# Substitutions in a nanobody against a DUF3842 family protein

The target is a bacterial DUF3842 family protein.

Target sequence: MKILIIDAQGGGMGRQLVTSVKKEFPQAEVGAVGTNSLATSNMLKAGADYAATGENAVLVGCRRSDVIIGPVGIAIADSMHGEITPAMAAAVGQSNAKKLLIPMNQCGNVIVGVKNTSMSYMIEAVTGQLREYVKGYVF

Starting nanobody, numbered sequentially along the chain: QVQLVESGGGLVQAGGSLRLSCAASGSDLSKFLTGWYRQAPGKQRELVAAIISADESDYADSVKGRFTLSRDNAKNTVYLQMNSLKPEDTAVYYCNVKRYSEYWGQGTQVTVSS

All structures and outcomes here come from computational prediction, and none has been measured in an assay.

## S30I + Y100K

Predicted affinity increases when the nanobody receives S30I in CDR1 and Y100K in CDR3. S30 makes a backbone hydrogen bond with target Q27, whereas I30 rests against target P26, whose nonpolar ring suits a hydrocarbon side chain. Y100 lies against target E29, but K100 only grazes it despite the opposite charge. The new proline contact is a plausible source of the gain, although the two effects cannot be separated here. This mutant becomes the template, the best design so far, on which the next mutant is built and against which it is judged.

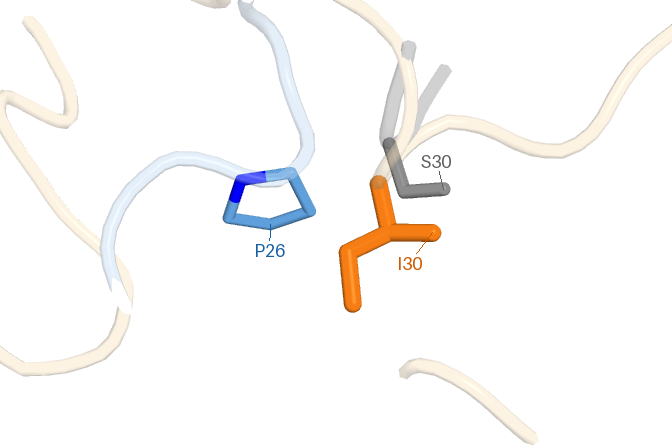
S30I beside target P26, with the old side chain in gray, the new one in orange and the target in blue. Each close-up shows one of several predicted models, with close polar atoms joined by dashes; some don't hold up in repeat predictions, and the text doesn't count them.

## A54V

A54V, in CDR2, is expected to help. Alanine already touches target E24 and forms a backbone hydrogen bond with it. Valine preserves both interactions, and its two additional carbons reach target P26. Nearby, binder S53 regains a contact with E24, and binder D55 no longer sits close to that like charge. Fuller nonpolar coverage of the proline probably contributes, and V54 joins the template.

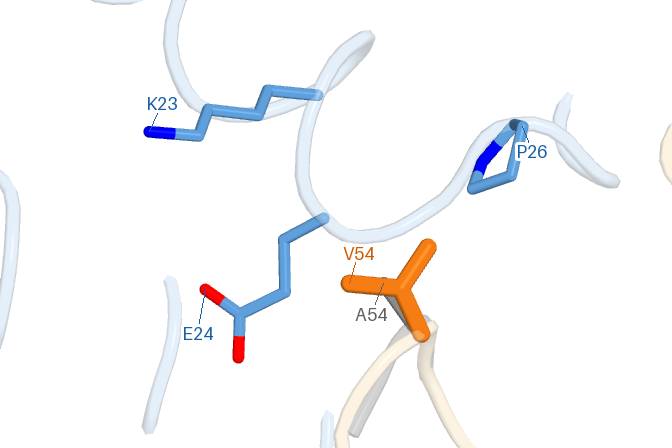
A54V with target K23, E24 and P26.

## I30V + R99Q + K100R

Together, I30V, R99Q and K100R decrease predicted affinity. V30 keeps the template's contacts with target P26 and Q27, and R100 is as marginal at target E29 as the lysine. The conspicuous change is at CDR3 position 99. Arginine, though close to the like-charged target K22, forms a salt bridge with target D49 and a hydrogen bond to the Q27 backbone. The shorter, neutral glutamine makes neither. That loss is the likeliest cause, though it is not tested alone, and the template stays unchanged.

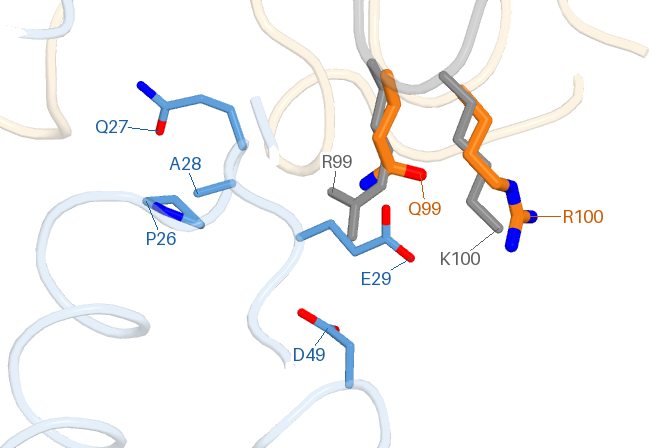
R99Q and K100R near target P26, Q27, A28, E29 and D49.

## S53D

S53D is expected to hurt considerably. In the template, this CDR2 serine fits against target E24 and F25. Aspartate keeps the F25 contact and gains a salt bridge with target R131, but it brings a negative charge close to E24. Binder D55 also ends up near E24, and binder R99 loses its bridge to target D49. The crowding of acidic groups seems to cost more than the new ion pair returns, so serine is retained.

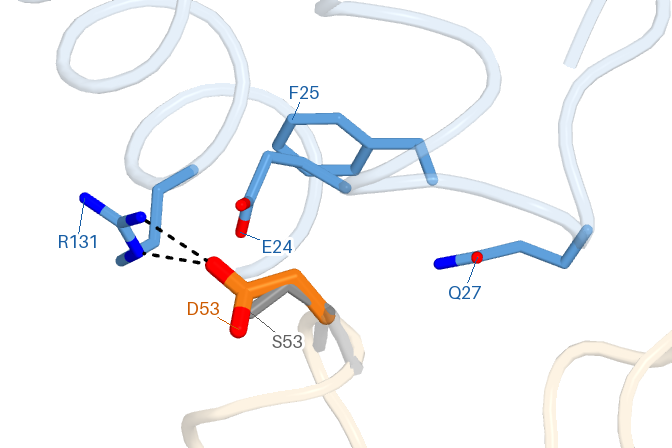
S53D among target E24, F25, Q27 and R131.

## Y59K

With Y59K, at the end of CDR2, predicted affinity decreases. The tyrosine only brushes target F139, and lysine has no consistent contact with the target. So small a change in contacts does not explain the result well. The substitution is dropped.

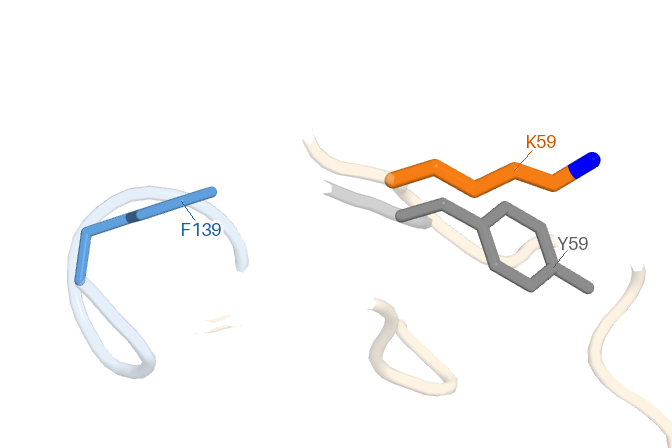
Y59K and target F139.

## K31S

K31S leaves predicted affinity essentially unchanged. Both lysine and serine sit at the fringe of target P26 and Q27, which suggests that this CDR1 position depends little on length or positive charge. The template keeps K31.

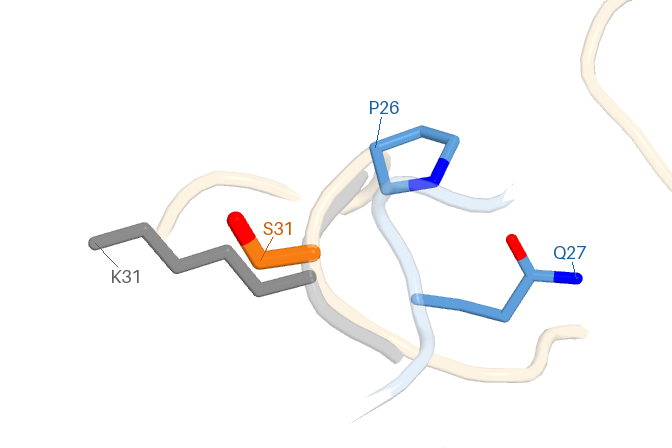
K31S near target P26 and Q27.

## I30S + V54A + E56D

Predicted affinity decreases sharply with I30S + V54A + E56D. The first two substitutions restore the starting residues and give up both close contacts with target P26, although A54 still holds target E24. In CDR2, E56 forms salt bridges with target R131 and K135. Aspartate has the same charge but is one methylene shorter, and it manages only a glancing contact with R131. V54A reverses an earlier predicted gain, and the lost bridges may well add to the damage. None of the three is kept.

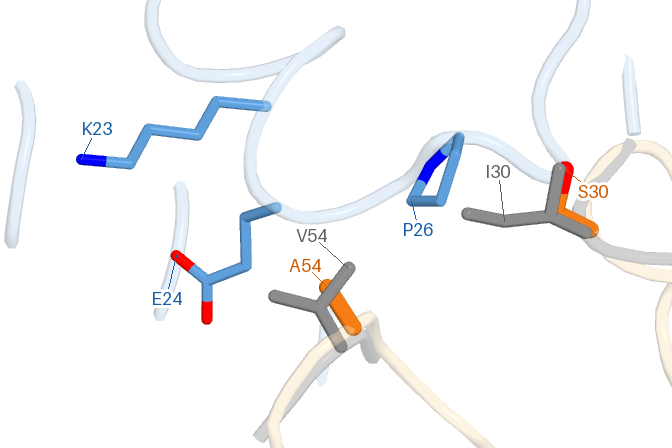
V54A and I30S with target K23, E24 and P26.

## F32Y

F32Y is predicted to be about neutral. The CDR1 ring makes only marginal contact with target Q27, and the added hydroxyl finds no partner on the target. Binder D55 lies nearer target E24, with no evident net cost. F32 remains in the template.

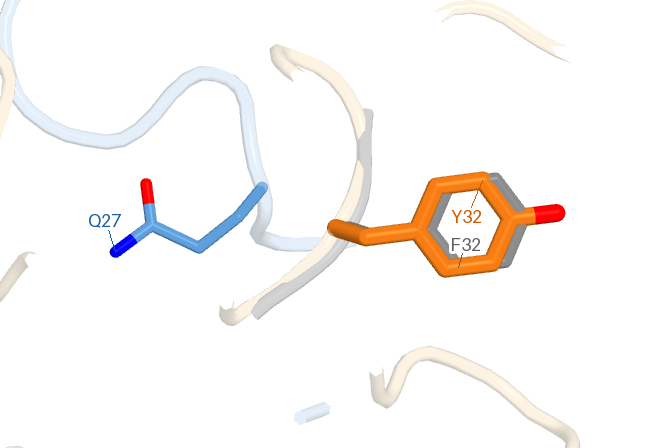
F32Y beside target Q27.

## V54L + R99H

A large decrease in predicted affinity follows V54L + R99H. Leucine reproduces the valine's contacts with target E24 and P26. Histidine keeps the hydrogen bond to the target Q27 backbone and meets target E29, but it loses the salt bridge with target D49, while binder D55 approaches E24. Both replacements of R99 thus forfeit the same bridge and fare worse, which points to a need for arginine's reach and charge. A cost from leucine cannot be excluded, and the pair is discarded.

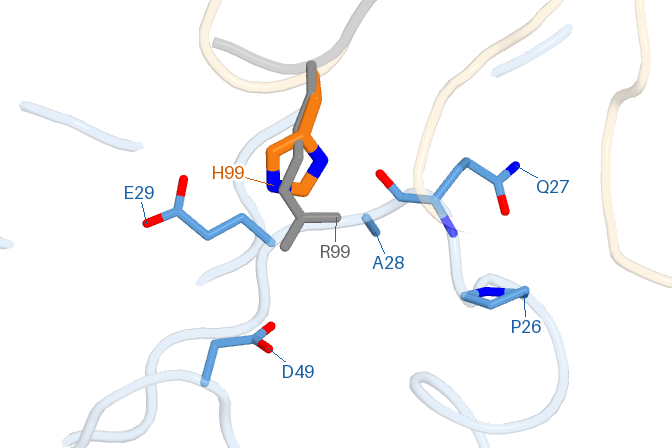
R99H with target P26, Q27, A28, E29 and D49.

## L33Q

L33Q, in CDR1, increases predicted affinity. Leucine touches target Q27, Y137 and V138. Glutamine gives up Y137 but stays against the other two, and its amide hydrogen-bonds to Q27. A side chain with a nonpolar stem and a polar tip seems suited to this mixed surface.

Other contacts adjust as well. Binder A50 reaches target F139 and binder R99 bonds to the target A28 backbone, while binder S53 and V54 lose their contacts with target E24 and P26, respectively, and binder D55 nears E24. The gain may therefore reflect more than one hydrogen bond. Q33 is carried forward.

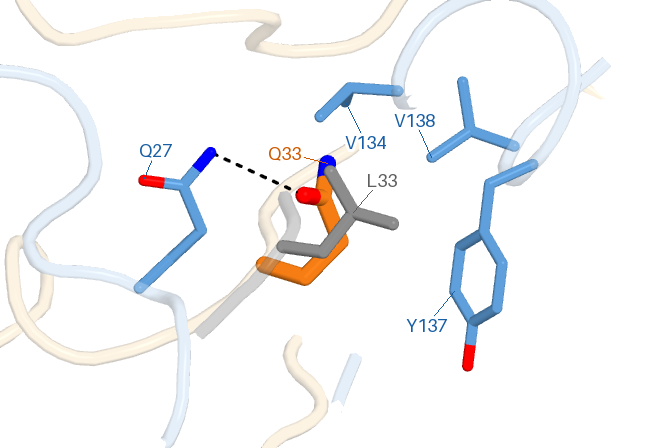
L33Q among target Q27, V134, Y137 and V138.

## Q33G

Q33G is expected to weaken binding greatly. Without a side chain, position 33 loses its hold on target Q27 and only skims V134 and V138, and the nanobody shifts on the target. Binder F32 now meets target F25 and Q27, and binder I30 gains a backbone hydrogen bond to Q27. However, I30 leaves target P26, binder A50 leaves target F139, and binder I52 loses its own bond to Q27. The bulk at position 33 apparently helps seat the surrounding loops, and glutamine stays.

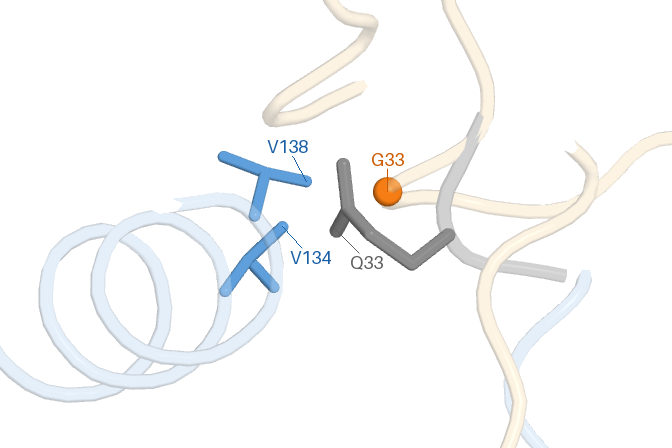
Q33G with target V134 and V138, the old binder laid onto the new pose.

## S53G + E56V

Combining S53G with E56V decreases predicted affinity steeply. In the template, S53 touches target F25 and E56 pairs with target R131 and K135. The mutant cannot be placed reliably on the target, so its contacts are unknown. Valine cannot form salt bridges and glycine may loosen CDR2, so either substitution could be responsible. The template is unchanged.

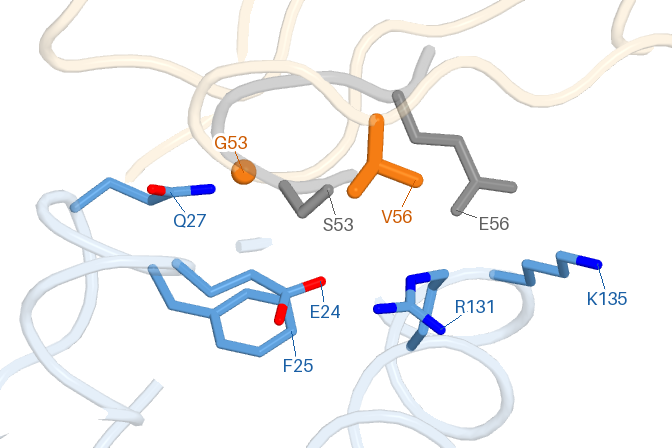
S53G and E56V with target E24, F25, Q27, R131 and K135.

## T34V + S53A + Y59A

The triple substitution T34V + S53A + Y59A is expected to help. CDR1 position 34 has no consistent target contact as threonine or valine, and A59 is as peripheral to target F139 as the tyrosine. A53 keeps the serine's contact with target F25 and adds one with R131. Binder D55 exchanges its proximity to target E24 for a salt bridge with R131, binder V54 returns to target P26, and binder A60 reaches F139.

CDR2 appears to settle into a better fit, though no single substitution can take the credit. The result also suggests that the earlier cost of Y59K owes more to introducing lysine than to removing the ring. All three substitutions enter the template.

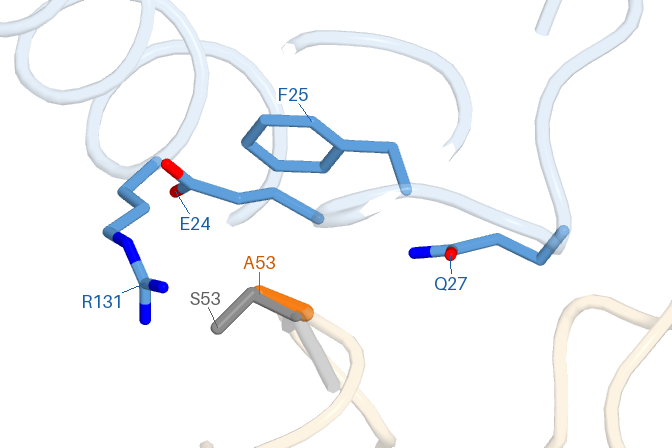
S53A among target E24, F25, Q27 and R131.

## K100Y

Predicted affinity holds roughly steady with K100Y. In this template, K100 forms a salt bridge with target E29. Tyrosine lies against E29 instead, and binder R99 loses its hydrogen bond to the target A28 backbone. The ion pair seems to offer little advantage over the ring's contact. This hints that S30I drives the first mutant's gain, although the background has since changed. K100 is retained.

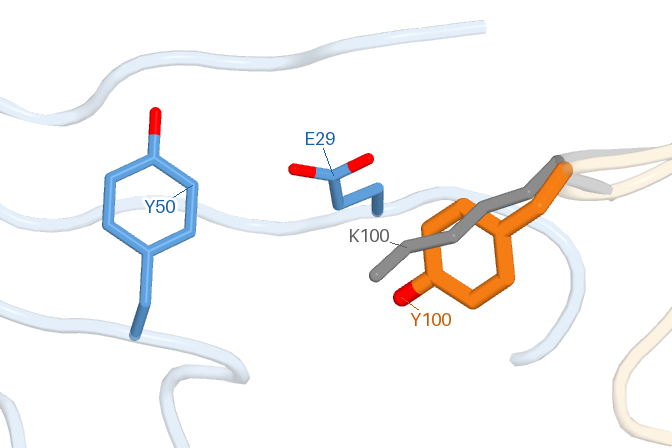
K100Y near target E29 and Y50.

## I52L + V54I

I52L + V54I is expected to hurt severely. In the template, CDR2 residue I52 lies against target R131, V134 and K135 and makes a backbone hydrogen bond to Q27, while V54 engages target E24 and P26. The mutant yields no dependable binding arrangement. Moving the branch at position 52 or adding bulk at 54 may spoil a close fit, but the two cannot be distinguished. Neither is adopted.

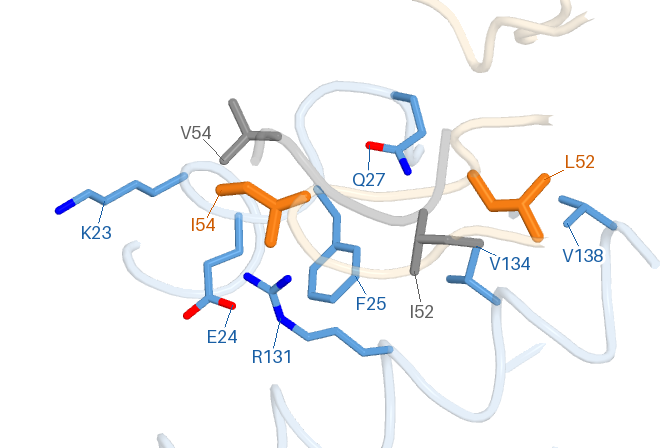
V54I and I52L, laid onto the earlier design's pose, with target K23, E24, F25, Q27, R131, V134 and V138.

## The resulting nanobody

The best design overall is the template formed by T34V + S53A + Y59A. Relative to the start, it carries S30I + L33Q + T34V + S53A + A54V + Y59A + Y100K. Its predicted affinity is far higher, and its interface is modelled with confidence.

Final sequence: QVQLVESGGGLVQAGGSLRLSCAASGSDLIKFQVGWYRQAPGKQRELVAAIIAVDESDAADSVKGRFTLSRDNAKNTVYLQMNSLKPEDTAVYYCNVKRKSEYWGQGTQVTVSS

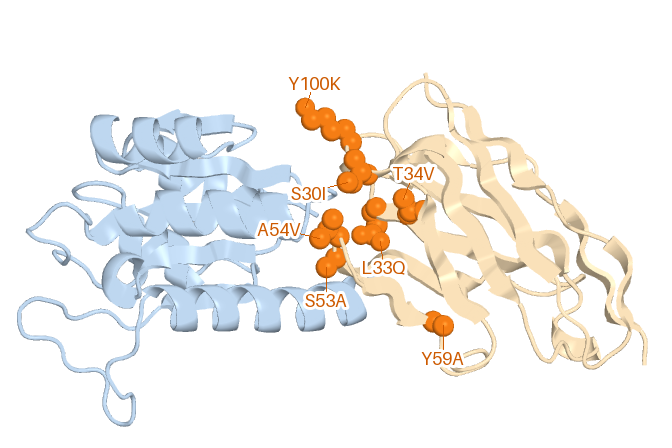
The final complex, with the target in pale blue, the binder in pale orange and the side chains that differ from the start as orange spheres.

## What this target wants from a binder

The predictions favor nonpolar contact with target P26, supplied by binder I30 and V54. Binder I52 lies against target R131, V134 and K135, while framework L47 and CDR2 A50 cover target V138 and F139. Position 33 needs a side chain that spans target Q27 and V138. Glutamine does best of those tried, although its hydrogen bond to Q27 does not persist in the final model.

Charged groups are favored where they can reach their partners: binder E56 with target R131 and K135, binder D55 with R131, and binder R99 with target D49. Position 53, close to target E24 and F25, suits a small neutral residue such as alanine or serine. Positions 31, 32 and 100 tolerate the single substitutions tried.

The predictions argue against aspartate at 53, glycine at 33 and lysine at 59. With less certainty, since these changes come only in combination, they also disfavor shortening or neutralizing E56, replacing R99, reshaping I52 and going beyond valine's size at 54.